# Side chains at the interface of a minibinder and an RHS repeat protein

The starting design is a 71-residue, three-helix minibinder set against an RHS repeat-associated core domain-containing protein from Enterobacterales, possibly a single domain of it.

Target sequence: MFRYYDPDSGRFTQQDPTGLAGGINLYQYAPNALGWVDPWGLSKTCKDPSKEATKWQGPGNDDYPGIDVYKNRRLKKGTILYALYPNGNQQPSYTVTFPTLLKYCENPLGYHQGLQVKLDPRWPIRIQVRAFYVSQDIDVAYGRAAANKLYGEGGELQFFIPEESRHLLKPGKILNI

Starting binder: MKELKKKAEKILVEIAEEIKDSSKSFSDFEDKMQVKIIEFLGKNELLYHVLHDQFFDFIDELEEIIKKENQ

A model of the two together, with the target as the first chain:
């Protein structure tokens, strides 16, 4: 069963042909990939960012009892990500791409709910993000926050930067949501 | 944004076609795709952001197809 990429959702879907392409047929790349020496990329680090991303989640944690699912991938130097601002230590941990900001333009509460971020009642809701530039290749975890519905529906894509790599994200502009 | 996402889809395909035959591994392929996507920062920053966001669904789905075909 072939799937086609849906740019509105940012996901691949199955749909009927509606013109020349109707979407992307990724099976066309399978012959190339099957001939590659290491199709799964053995260059990944020994550390596991996805485990670090969830180390404070689980049944024993009152704040985040649900455990999210993350996948590990490398991000290349030059990648831009965004994190909630202010951040006390200036080093980002959970970040998003710019389309997530656009989705919640002028809606900071929706942004927090889409990422299942616990609100701190001692402080006003954060309404700003800071851009961060990846200064050299890093391994990250990414996934959709979905396991802790008490904070919102979730479902937005986020990237977790392991602690050892956070200094490699260089701060840039501050933007309002 | 709908039109920009459709443009980004086409560009991802064009990049994949350009690099597939010179790639040595899946890791090499995904690295090369990201490098090509990052080149858009100096040309069209908004397009870069859409490409970057869509890339992860693209590469995840391709990875799943390859795993299935290796069975």
């Amino acid at each position: 069963m072939f799937r086609y990429y849906d740019p509105d959702s940012g996901r691949f879907t199955q749909q009927d042909p509606t013109g020349l392409a109707g979407g992307i047929n990724l099976y066309q790349y399978a012959p190339n990939a099957l001939g590659w020496v290491d199709p799964w990329g053995l260059s990944k680090t020994c550390k596991d960012p996805s485990k670090e991303a969830t180390k404070w989640q689980g049944p024993g944690n009152d704040d985040y009892p649900g455990i999210d699912v993350y996948k590990n991938r490398r991000l290349k130097k030059g990648t831009i990500l965004y994190a909630l601002y202010p951040n006390g230590n200036q080093q980002p941990s959970y970040t998003v791409t710019f389309p997530t900001l656009l989705k919640y333009c002028e809606n900071p509460l929706g942004y927090h709910q889409g990422l299942q971020v616990k609100l701190d009642p001692r402080w006003p809701i954060r309404i700003q993000v800071r851009a961060f530039y990846v200064s050299q290749d890093i391994d990250v975890a990414y996934g959709r926050a979905a396991a802790n519905k008490l904070y919102g529906e979730g479902g937005e894509l986020q990237f977790f930067i392991p602690e050892e790599s956070r200094h490699l994200l260089k701060p840039g502009k501050i933007l309002n949501i | 944004m709908k039109e920009l996402k459709k443009k980004a889809e086409k560009i991802l395909v064009e990049i994949a076609e350009e690099i597939k035959d010179s790639s040595k591994s899946f890791s090499d392929f995904e690295d090369k795709m990201q490098v090509k996507i990052i080149e858009f920062l100096g040309k069209n920053e908004l397009l870069y952001h859409v490409l970057h966001d869509q890339f992860f669904d693209f590469i995840d789905e391709l990875e799943e197809i390859i795993k299935k075909e290796n069975q």

Helix 1 lies along target I24, Y29 and N32. Helix 2 runs from target W36 to the basic residues R73, R74 and K76. Helix 3 crosses the target's strands and ends near its L26 and A33. All structures and outcomes here are model predictions, and experiments might show otherwise. Each candidate is compared with the reference, the best design up to that point.

## Along helix 3

The first candidate combines H52L and I65A. Binder H52 rests on target T79 and T97, and I65 on target L26 and Y27. When both enter the starting design, predicted binding improves greatly, and this becomes the reference. L52 keeps the threonine contacts, while A65 makes no lasting contact. Leucine may suit the threonine methyl groups better than a polar ring does, though either replacement could account for the gain.

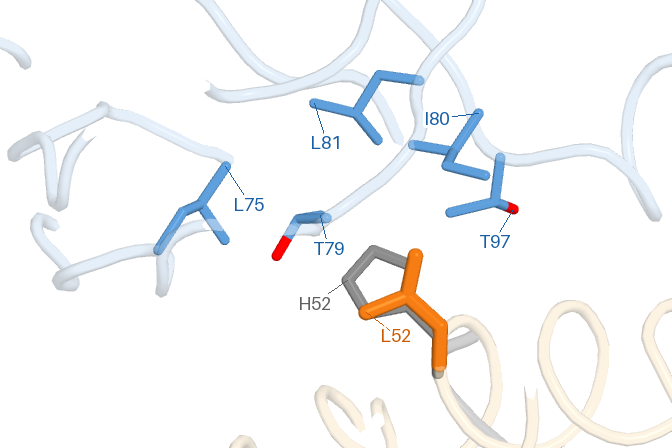
H52L near target T79, I80 and T97, with the old side chain gray, the new one orange and target residues blue. Each close-up shows one of several predicted models, with close polar atoms joined by dashes; only those that persist from model to model count as bonds in the text.

Next come S25K, at a loop serine that grazes target W36 and V37, and A65I, which restores the original isoleucine. Once these are made, the modelled interaction is undermined, and the reference stays. K25 remains peripheral. I65 reaches target F12, L26 and Y27, but binder I59 loses target R73. Added hydrophobic contact does not guarantee a better design.

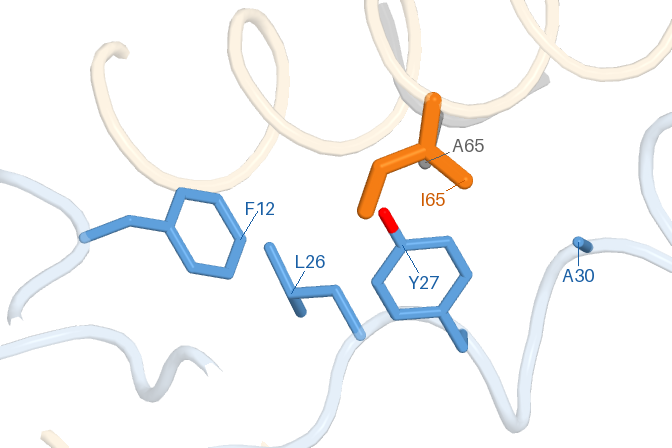
A65I beside target F12, L26, Y27 and A30.

Y48W replaces a tyrosine that lies against target I80 and hydrogen-bonds to its backbone, and E69R replaces a glutamate resting on target A30 and L34. With this pair, the binder is predicted to hold the target much less firmly. W48 touches target T79 and I80 without the hydrogen bond, and R69 moves to target Y27. Losing the bond made by the tyrosine is one plausible cost.

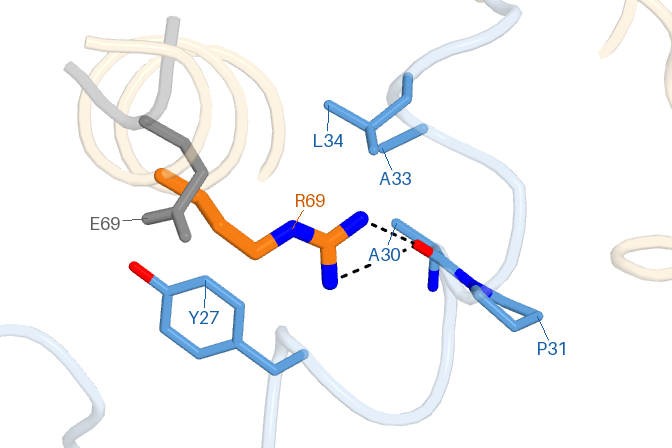
E69R among target Y27, A30, A33 and L34.

## Helix 2 and the target's strands

The following candidate carries K24Y and Q34P. The side chain of binder K24 only brushes target W36 and V37, whereas Q34 hydrogen-bonds to the backbone of target R74 and K76. According to the prediction, the replacements make the binder far worse at holding the target. No reliable placement emerges, so new contacts cannot be read. Proline is a natural suspect, since it cannot make those bonds and tends to disrupt a helix.

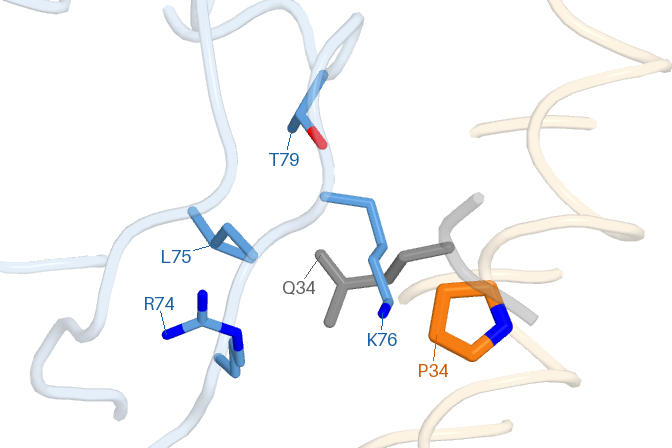
Q34P next to target R74, L75 and K76.

D31K reverses the charge of an aspartate bridging to target R74 and K76, and Y48F removes the hydroxyl from the tyrosine bonded to target I80. Introduced together, they give a severely compromised predicted affinity. The binder's position is again uncertain. Lysine would face like charges and phenylalanine cannot donate a side-chain hydrogen bond, so either could be responsible.

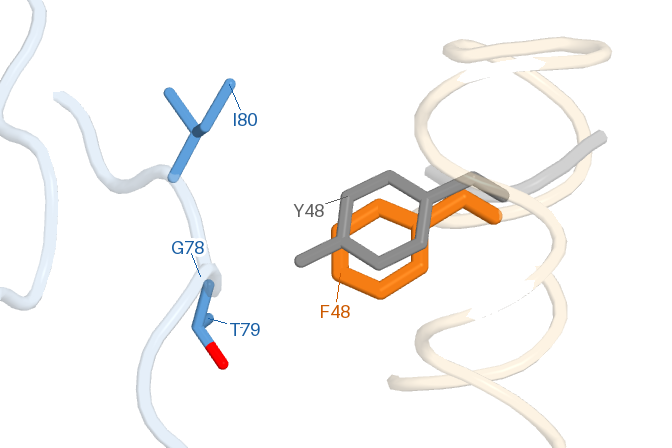
Y48F alongside target G78, T79 and I80.

A16M enlarges an alanine touching target Y29, and F56I shrinks the ring seated among target L75, Y142 and F159. When these are introduced into the reference, computed binding is greatly weakened. M16 reaches target L26 as well as Y29, but binder E17 loses its hydrogen bond to target Q28. I56 touches target Y142, L157 and F159 and gives up L75. Isoleucine may underfill this hollow, and methionine may crowd helix 1.

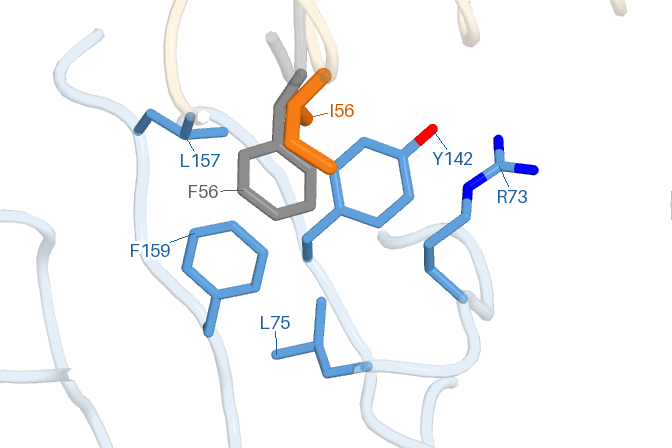
F56I among target R73, L75, Y142, L157 and F159.

## The edges of the interface and target R144

V50I alters a valine that skims target P99, and A65L lengthens the alanine that has no regular partner. Once both are made, the predicted interaction is about as strong as in the reference, which is retained. I50 stays marginal, while L65 meets target L26 and Y27. That patch apparently has room for leucine but offers little reward.

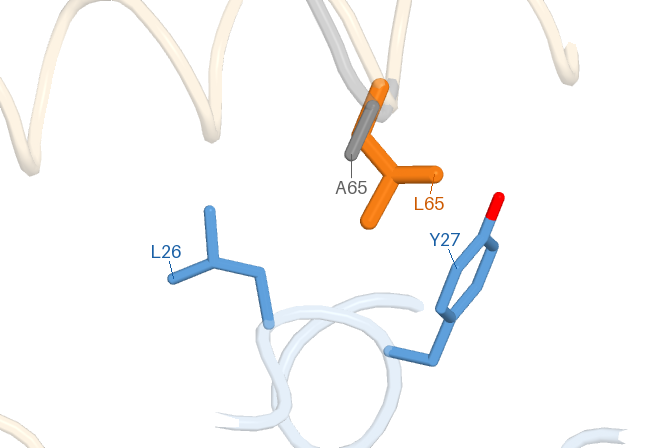
A65L facing target L26 and Y27.

Q34S shortens the glutamine bonded to the backbone of target R74 and K76, and D57Y replaces the aspartate paired with target R144. With these, the binder is expected to hold the target far less firmly. The model finds no dependable arrangement for the complex. Serine is probably too short to reach that backbone, and tyrosine puts a bulky neutral ring in place of a charge.

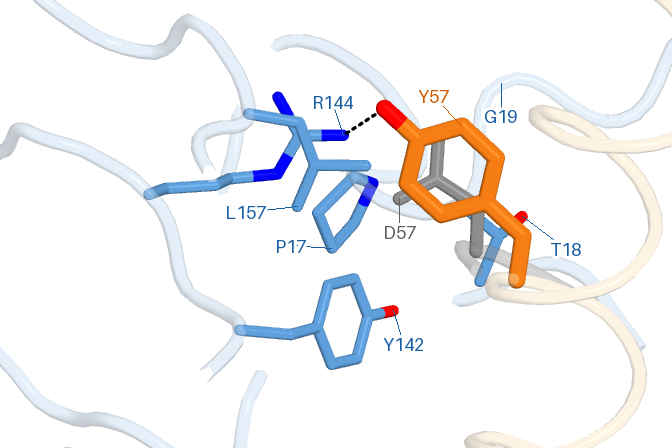
D57Y near target Y142, R144 and L157.

Another candidate pairs L41W, at a loop leucine touching target I80, with D57N, at the same partner of target R144. According to the prediction, the binder becomes worse at holding the target. W41 still touches I80, and N57 hydrogen-bonds to R144 in place of the salt bridge. The lost charge may explain the decline, though tryptophan's bulk could contribute.

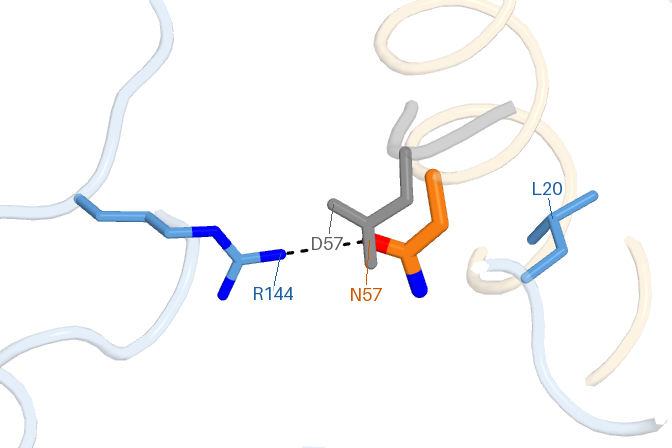
D57N with target L20 and R144.

L41K changes that leucine beside target I80, while I66V trims an isoleucine resting on target A33. Introduced into the binder, they give an improved predicted affinity, and this candidate becomes the reference. K41 keeps the I80 contact and adds a hydrogen bond to the backbone of target G78, while V66 still meets A33. Lysine plausibly helps by offering both a hydrocarbon stem and a polar tip, but its effect is not separated from valine's.

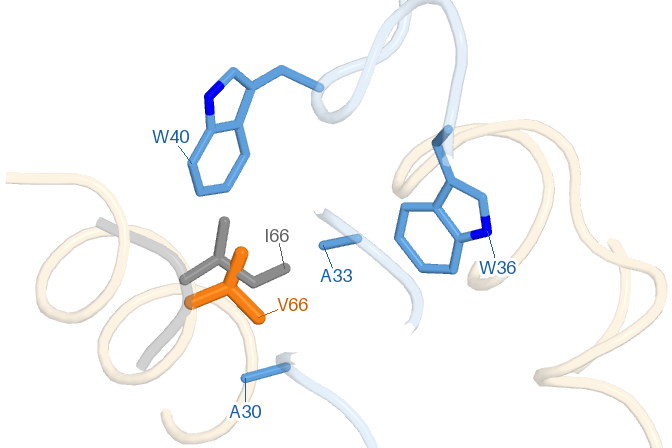
I66V near target A30, A33, W36 and W40.

E17N replaces a glutamate lying against target Y29, and E61L one with no persistent contact. When they are introduced, predicted binding is essentially unchanged, and neither is carried forward. N17 keeps the Y29 contact, and L61 finds target Y5 and F12. Neither glutamate's charge appears essential, and the extra hydrophobic contact brings no clear net benefit.

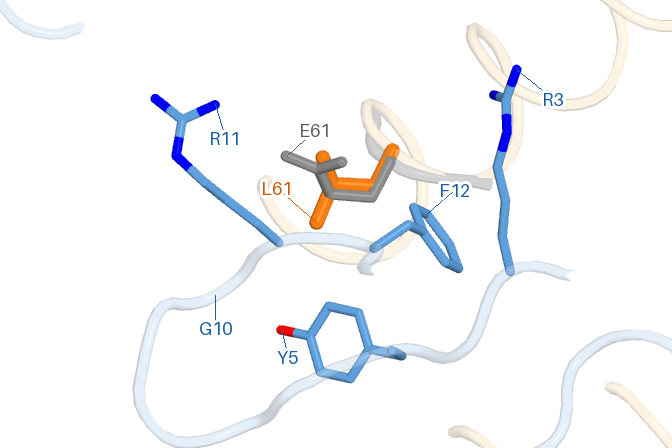
E61L beside target Y5, G10 and F12.

## Around target T79 and T97

V35F enlarges a valine at the fringe of target K76, and L52I changes the branching of the leucine on target T79 and T97. Once these are made, the modelled interaction is badly undermined. Neither new residue keeps a stable contact, and binder D31 loses its salt bridges to target R74 and K76. Isoleucine, which branches nearer the backbone, may fit the threonines poorly, or phenylalanine may disturb helix 2.

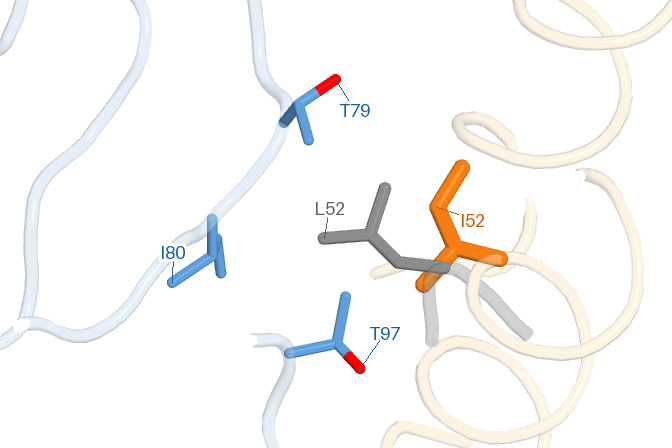
L52I opposite target T79, I80 and T97.

D53E lengthens an aspartate that hydrogen-bonds to target T97 and touches P99, and D57S removes the charge paired with target R144. With both, the binder is predicted to grip the target much less firmly. E53 keeps the hydrogen bond but sits less closely against T97, and S57 only grazes target Y142. Every candidate that gives up D57 fares worse, suggesting that its salt bridge matters, although each carries a second replacement.

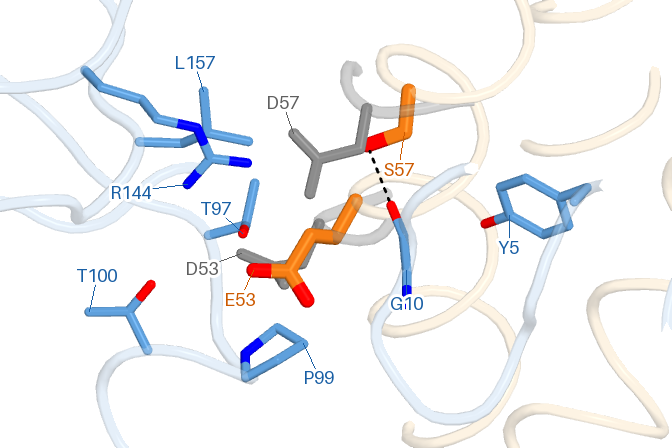
D53E and D57S near target T97, P99 and R144.

L52V shortens the leucine on target T79 and T97, and A65I again enlarges the alanine that lacks a partner. According to the prediction, this makes the binder far worse at holding the target. V52 scarcely reaches the threonines, while I65 contacts target L26, Y27 and A30. The result fits a need for leucine's shape at position 52, but I65 also appeared in an earlier weakened candidate.

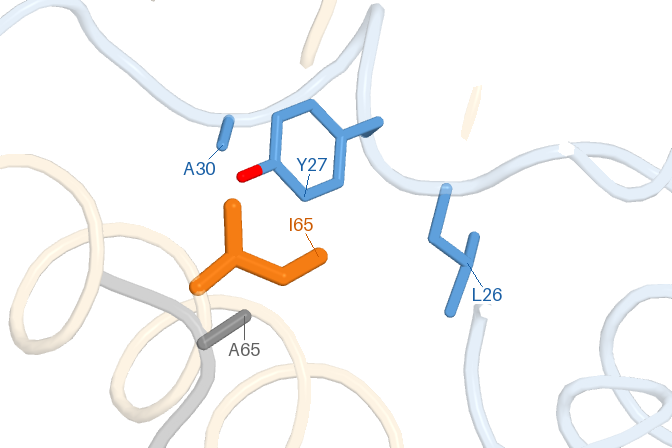
A65I against target L26, Y27 and A30.

## The aromatic contacts

F26Y adds a hydroxyl to the ring touching target W36, and L62E puts a charge in place of the leucine on target Y29. Introduced together, they give a sharply compromised computed affinity. The binder shifts, neither new residue holds a contact, and binder D21 loses its hydrogen bond to target N32. Both sites probably favor nonpolar groups, which cost less to remove from water.

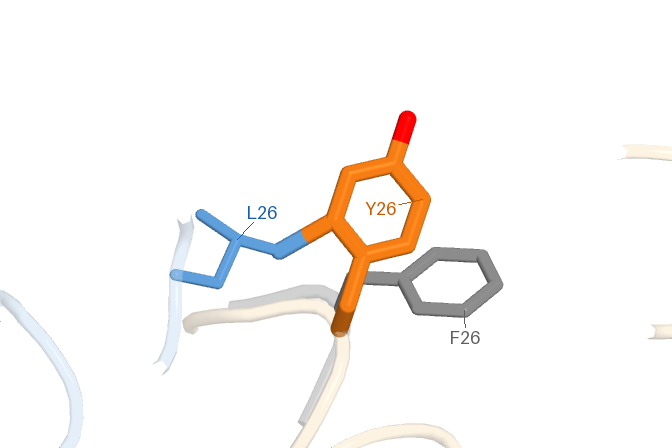
F26Y near target L26, with the earlier binder superimposed on the new pose.

V35A shrinks the valine on the edge of target K76, and F56Y adds a hydroxyl to the ring surrounded by target R73, L75, Y142, L157 and F159. When these enter the reference, predicted binding is greatly weakened. No trustworthy complex results, so contacts cannot explain the loss. The hollow may lack room or a partner for the hydroxyl, or V35 may support the binder's own fold.

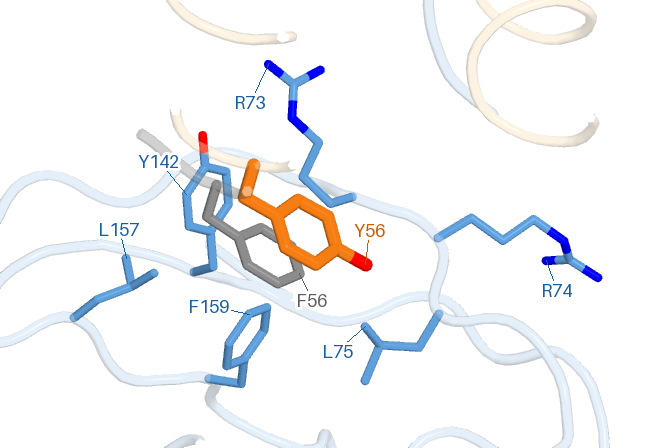
F56Y among target R73, L75, Y142, L157 and F159.

## The whole interface

The best design carries L41K, H52L, I65A and I66V. Its predicted binding is far better than the starting design's, and its interface is modelled with confidence.

Final binder: MKELKKKAEKILVEIAEEIKDSSKSFSDFEDKMQVKIIEFKGKNELLYHVLLDQFFDFIDELEEAVKKENQ

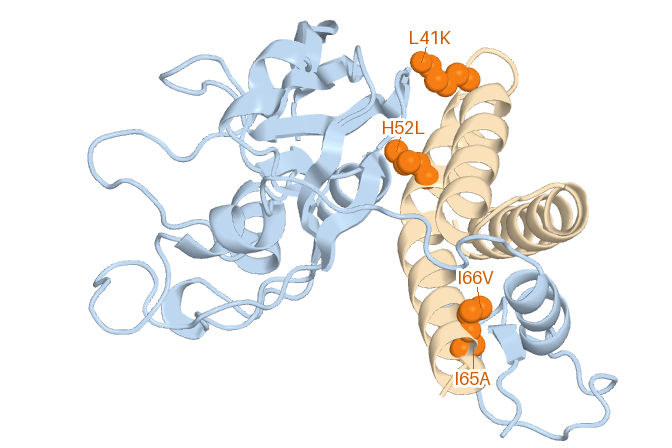
The final complex, with the target pale blue, the binder pale orange and side chains that differ from the start as orange spheres.

Because replacements come in pairs, preferences at single positions remain inferences. The predictions favor fitted nonpolar side chains on the binder: leucine at 52 against target T79 and T97, phenylalanine at 56 in the hollow by target L75 and F159, and F26 and L62 against target W36 and Y29.

They also favor acids opposite the target's basic residues, with binder D31 facing R74 and K76 and binder D57 facing R144. Binder E30, D60 and E63, never varied, pair with target R73. Exposed target backbone is met by hydrogen-bond donors at binder Q34, Y48 and K41. Alanine at 65 and valine at 66 suffice, and positions 17, 50 and 61 appear tolerant.

The predictions argue against neutralizing or reversing D31 or D57, dropping the donors at 34 and 48, placing isoleucine or valine at 52, and adding polar groups at 26, 56 or 62. Enlarging peripheral side chains merely to touch more of the target brings no predicted gain.